Side-chain replacements in a nanobody against a bacterial response regulator

The target was a bacterial response regulator, or possibly one domain of it: MRVFIVEDSEVVRERLITMLSEIKGVEIVGEAENTVEAIKAIREQRPIVVILDLRLTAGNGIEVLKGLRQEQIPAMVIVLTNYPYPQYRKRCMDLGADYFFDKSTGFEKVSQVLKQLIRNS

The starting nanobody, numbered sequentially along its chain, was: QVQLVESGGGLVQAGGSLRLSCAASGFLTPFHLMAWYRQAPGKEREWVAAILSASSFRKYADSVKGRFTISRDNAKNTVYLQMNSLKPEDTAVYYCYVNQDRAYWGQGTQVTVSA

Computed backbone of the complex, before any changes:
């Protein structure tokens, strides 16, 4: 299970890496802190799953969703955000997000989604 | 090496149906994505539908939602694209795609939808 992380917070990114590293069958193929690097690296790495934060210091996570759609990249997208407002959820889902989680509970939910995919393989 | 062989293309009238097949041979990893792309003359290749291996996860391009269905037969190592309510704009070469350790592409199958 090849996973890519888009997150500009080093603390959050390290926590994600630690959690994902404990899941057997998950490989972290890269990470990016901004929209431009994310789209370029995702195109090159071709991940199966993208974990995406909407708030990026140098960009907007919604622009990553738009870029993946425009580049014809059919990855599973899991949005993980501190701002789980209904209007953001709807906009992300319309742009091709597959899951939308609040960071307060979302690390466990991301772990559950990935474990279920691995179990079903 | 993974090899992909598409079949099921052909000529069909608008409003008709076709079912494409992609038989995969060689070693497939437990966690791979299979997809259909298409390319019309003079246009860029575009993504159509995707399925994650051994999963209920499926994803479709907006232009085909509600008309096309991707499915998998694990026993035959084969992915299908059921295409209903076909339109002339669906005319293209359809390519099977696998993403695992790298990208693998089939040779394509022609779908022609006449008015």

Every structure and effect described here was predicted, and none was measured.

The first candidate made the CDR2 replacements A50V and K59H in the starting nanobody, the initial reference. A50 rested against target P74, while K59 formed a salt bridge with target D98 and hydrogen bonds to the target backbone at A75 and G96. The pair was predicted to destabilize the complex greatly and was dropped. No reliable binding geometry emerged. Histidine, shorter than lysine and mostly neutral, probably could not reproduce those polar contacts.

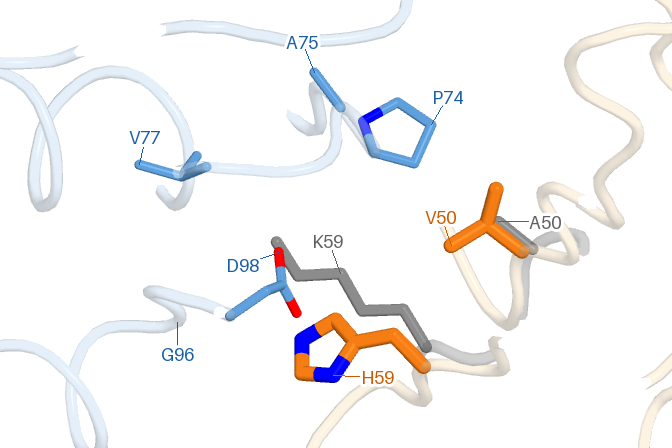
A50V and K59H overlaid on the reference pose, with old side chains gray, new ones orange, and target P74, A75, G96 and D98 blue. In every panel, a dashed line is a polar contact in that particular model; some don't hold up in repeat predictions, and the text doesn't count them.

The second candidate combined K59T with F57M, also in CDR2. Both original residues touched target D98, and the F57 ring also lay against target M76. The modelled interaction got much weaker, leaving the reference unchanged. The nanobody could not be placed with confidence. Threonine lacks lysine's reach and charge, and flexible methionine may have been a poor substitute for a flat ring.

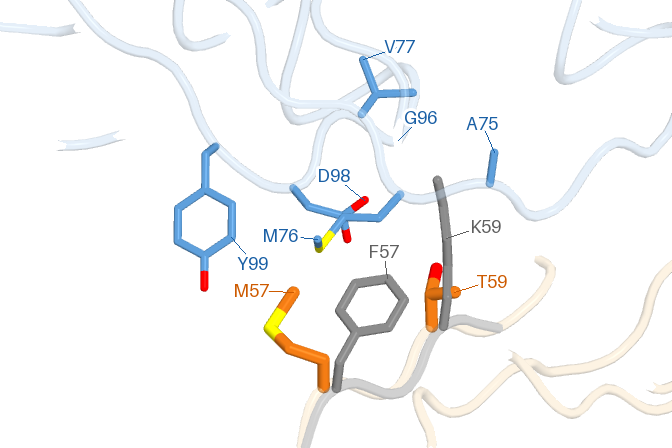
F57M and K59T beside target A75, M76, G96 and D98.

Next came A50P and L52G, at the alanine facing target P74 and the CDR2 leucine contacting target I48 and L117. This candidate was predicted to bind far worse and was set aside. Its position on the target was uncertain. Glycine removed a hydrophobic side chain from a hydrophobic patch, and proline may have distorted the strand leading into CDR2.

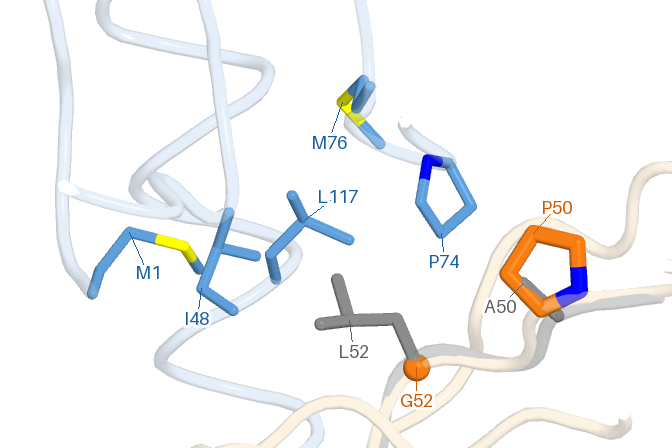
A50P and L52G overlaid on the reference pose, near target I48, P74 and L117.

A54S changed a CDR2 alanine that touched target S121, and the accompanying K59V changed the lysine paired with target D98. Together they were predicted to impair binding severely, so neither was kept. There was no dependable pose to inspect, but valine can supply neither a salt bridge nor side-chain hydrogen bonds, which offered a plausible explanation.

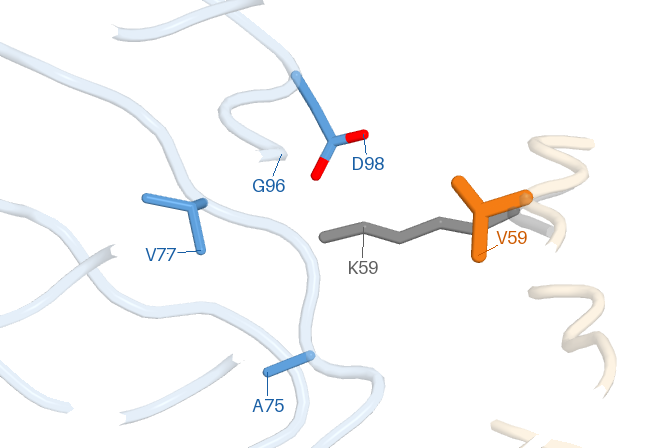
K59V overlaid on the reference pose, with target A75, G96 and D98.

The fifth candidate carried L33H in CDR1 and S55G in CDR2. L33 leaned on target P74, whereas S55 only grazed target L117. The combination was predicted to be very harmful, and the reference stood. The model gave no convincing arrangement of the chains. A polar imidazole may have suited the target's nonpolar proline ring less well than leucine did.

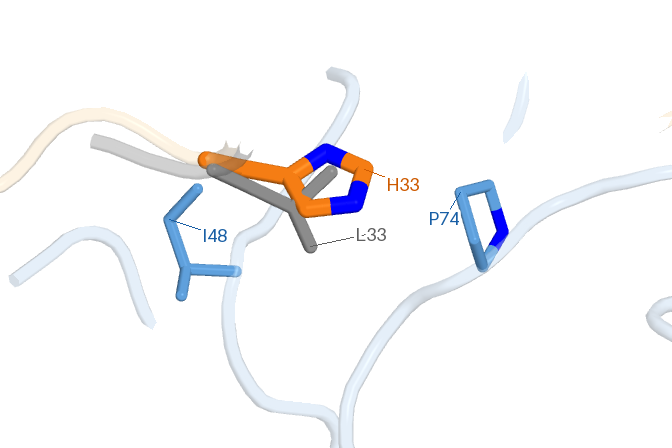
L33H overlaid on the reference pose, next to target I48 and P74.

L52G was then paired with K59A, altering the leucine against target I48 and L117 and the lysine bonded to target A75, G96 and D98. The modelled interaction became far weaker and the pair was discarded. The binding mode was unresolved, probably because CDR2 had been stripped of hydrophobic and polar contacts at once.

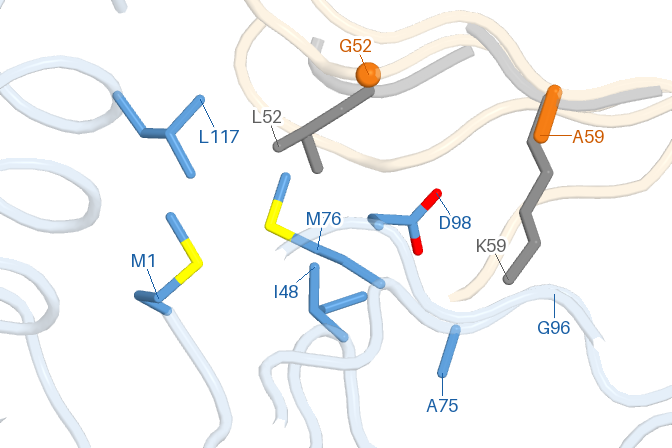
L52G and K59A overlaid on the reference pose, among target I48, A75, G96, D98 and L117.

In the seventh candidate, L33I reshaped the side chain on target P74, and K59N put an amide in place of the charge facing target D98. These replacements were predicted to destabilize the complex severely and were not retained. No trustworthy pose was found. Asparagine can donate hydrogen bonds, so length and charge may matter at position 59, although the branching of isoleucine could also have contributed.

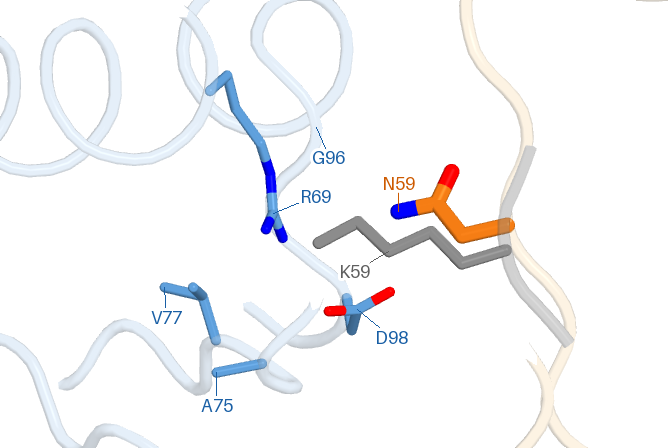
K59N with target R69, A75, G96 and D98.

F31L in CDR1 came with N99F in CDR3. F31 contacted target M1, I118 and S121, while N99 hydrogen-bonded to the backbone of target R46 and touched target I48. The candidate was predicted to bind much worse and went no further. Its interface could not be modelled reliably. Phenylalanine at 99 adds bulk and cannot make the side-chain hydrogen bond, which may account for part of the loss.

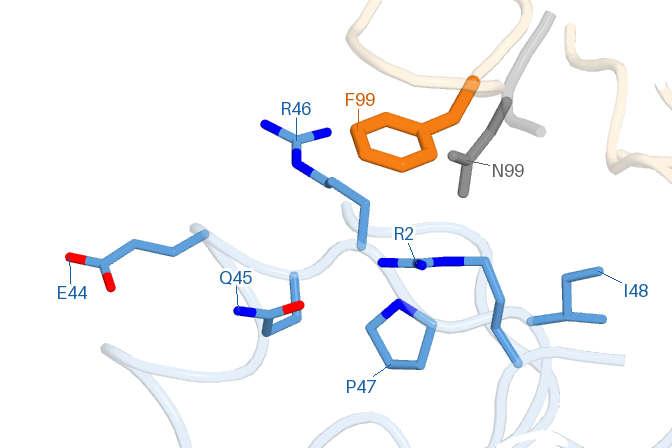
N99F near target R2, R46, P47 and I48.

The ninth candidate joined F57R, at the ring lying on target M76 and D98, with A103N, at a CDR3 residue that only brushed target R46. They were predicted to impair binding greatly, and the reference was kept. Arginine might in principle have paired with target D98, but no credible pose supported that. Losing the ring against the target methionine may have mattered more.

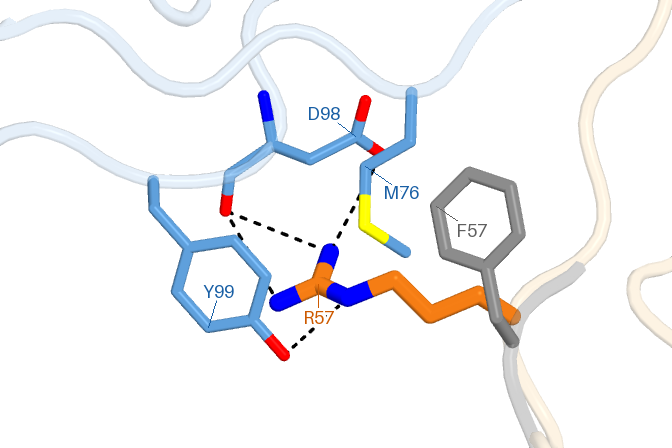
F57R beside target M76, D98 and Y99.

A54L enlarged the residue touching target S121, while Y97F removed a hydroxyl from a CDR3 residue in marginal contact with target R46. The modelled interaction got weaker, and both were left behind. L54 still met target S121 and F97 remained peripheral, so the contacts did not explain the decline. The larger leucine found no additional partner.

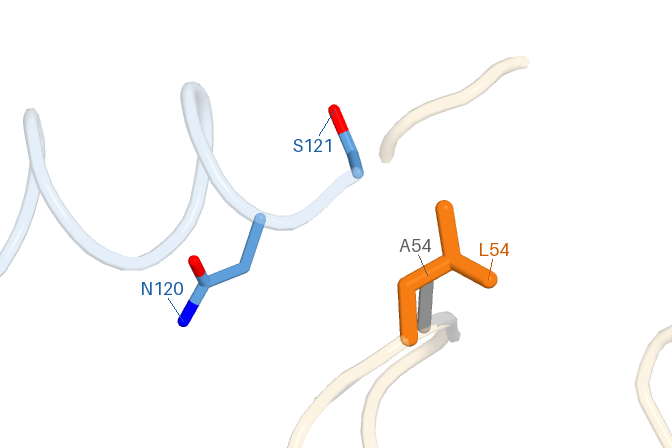
A54L alongside target N120 and S121.

The eleventh candidate introduced A50L opposite target P74 and F57Y opposite target M76 and D98. This pair was predicted to be strongly harmful and was rejected. Both residues kept their partners, and Y57 even added a hydrogen bond to target D98. Meanwhile, target I48 lost its contact with binder L52 and gained one with binder L33. The added bulk may have shifted the nanobody, at a cost the new bond could not repay.

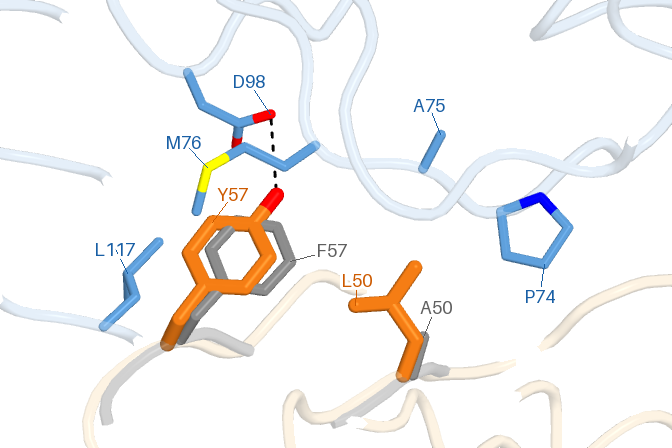
A50L and F57Y with target P74, M76, D98 and L117.

F31D and S55G followed, replacing the ring that contacted target M1, I118 and S121 and the serine that skimmed target L117. This candidate was predicted to bind better and became the reference. D31 stayed against target M1 and hydrogen-bonded to its backbone, while G55 made no persistent contact. Binder A54 now reached target N120, and binder N99 gained a further hydrogen bond to target R46. A small acidic group may suit the start of the target chain better than a ring does, though glycine could also have helped by letting CDR2 relax. Since S55G was tolerated here, L33H became the likelier cause of the fifth candidate's result.

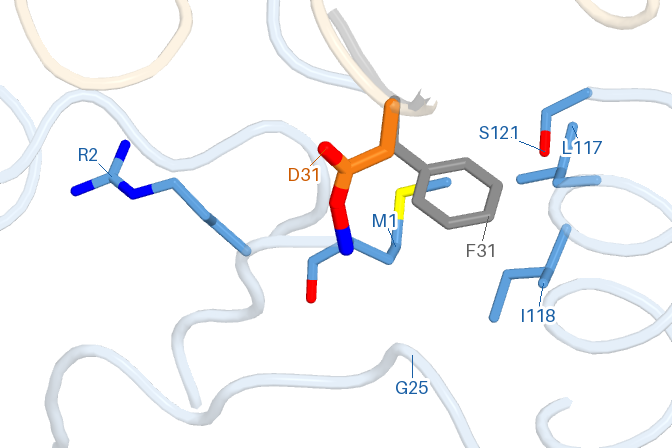
F31D amid target M1, R2, I118 and S121.

On this new reference, the CDR1 replacements P30L and L33K changed a proline at the fringe of target S121 and the leucine on target P74. They were predicted to destabilize the complex greatly and were not carried forward. The nanobody had no well-defined placement. A charge against the target proline was probably unfavorable, consistent with a preference for leucine's shape and nonpolar surface there.

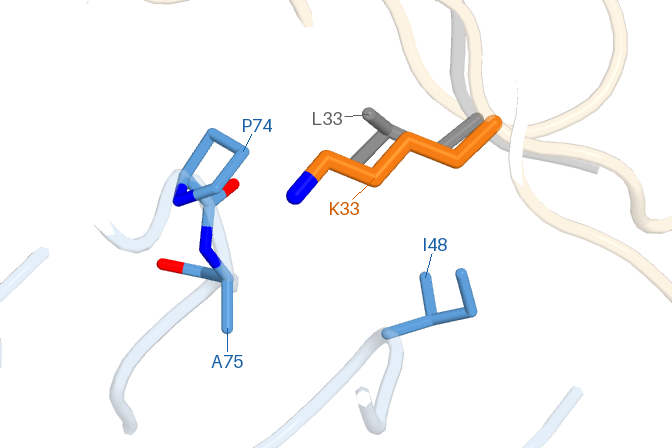
L33K overlaid on the reference pose, by target I48, P74 and A75.

The fourteenth candidate altered CDR3 with N99D and Q100Y. N99 had been hydrogen-bonded to target R46, including its backbone, and Q100 scarcely reached target R2. The modelled interaction got far weaker, so the reference held. D99 formed a salt bridge with target R46 but lost the backbone bond, and Y100 found no lasting partner. Binder D31 also lost its packing against target M1, as did binder A54 against target N120. Aspartate lacks asparagine's hydrogen-bond donor, and charge pairing apparently did not compensate, although the tyrosine may share the blame.

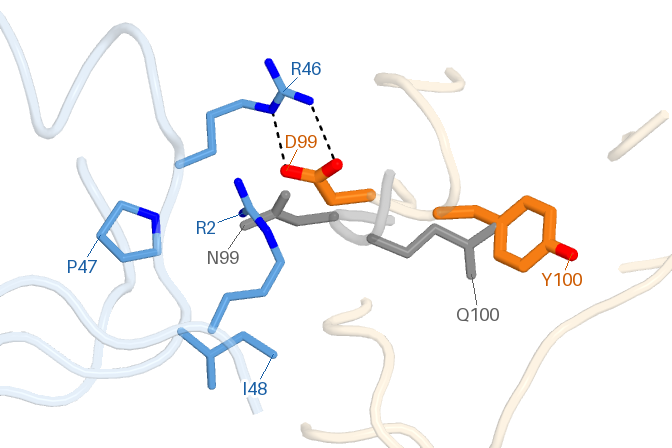
N99D and Q100Y near target R2, R46 and I48.

P30R was then combined with A54G. P30 had only a glancing contact with target S121, and A54 sat against target N120 and S121. The replacements were predicted to improve binding, and both passed into the reference. R30 settled against target S121, while G54 kept only faint contact with its former partners. Binder D31 gained a hydrogen bond to target S121 and binder N99 packed against target R46, although framework Y37 lost contact with target P74. Lengthening one side chain and trimming the other may have let CDR1 engage the end of the target chain more closely, but their contributions could not be separated.

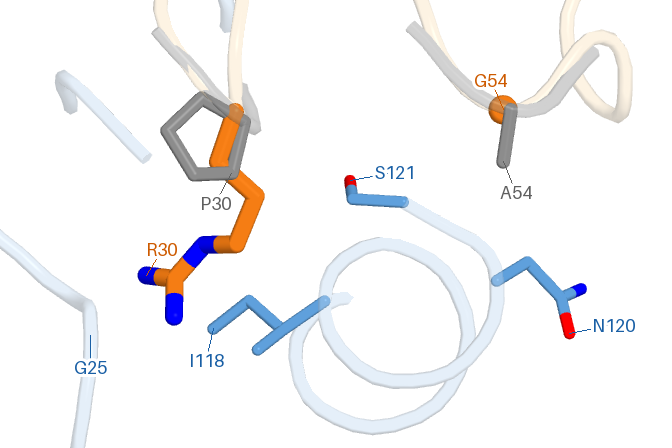
P30R and A54G with target I118, N120 and S121.

The sixteenth candidate carried S53L in CDR2 and R102Q in CDR3, where the old residues lightly touched target S121 and R46, respectively. It was predicted to bind worse and was not adopted. L53 pressed against target S121 and Q102 stayed marginal, while the hydrogen bond from binder D31 to target S121 disappeared. Leucine may have displaced a more useful polar contact, though an effect of the lost charge could not be excluded.

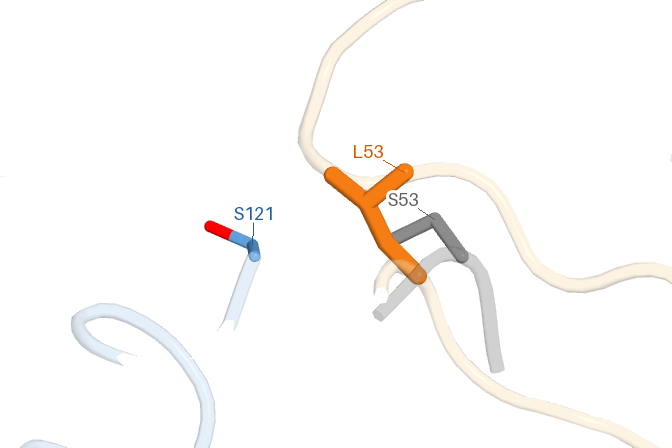
S53L next to target S121.

The best design overall was the fifteenth candidate, which carried P30R, F31D, A54G and S55G. It had a confidently modelled interface and was predicted to bind far better than the starting nanobody.

Its sequence was: QVQLVESGGGLVQAGGSLRLSCAASGFLTRDHLMAWYRQAPGKEREWVAAILSGGSFRKYADSVKGRFTISRDNAKNTVYLQMNSLKPEDTAVYYCYVNQDRAYWGQGTQVTVSA

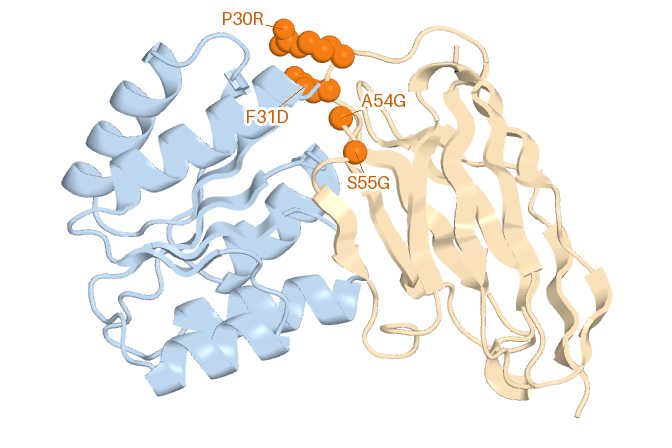
The whole final complex, with the target pale blue, the nanobody pale orange, and P30R, F31D, A54G and S55G as orange spheres.

Because replacements always came in pairs, the preferences of single positions remain inferences. The predictions favored a nonpolar center, with binder L33, A50 and framework W47 around target P74, binder L52 on target I48 and L117, and binder F57 on target M76. Polar contacts surrounded it. The long, positive K59 reached target D98 and the backbone of target A75 and G96, and every candidate that replaced it was predicted to bind far worse. The neutral amide of N99 and the backbone of binder D101 held target R46. In the framework, Y37 and W47 hydrogen-bonded to target Q72, and the acidic D62 paired with target R69, though none of these was varied.

The room for predicted improvement lay near the ends of the target chain. There the models favored a nanobody with a long polar side chain at 30, a small acidic hydrogen-bond acceptor at 31, and glycines at 54 and 55. They disfavored candidates with extra bulk at 50, 53 or 54, polar residues at 33, or replacements of L52, F57, K59 or N99, even when these brought a new hydrogen bond or salt bridge.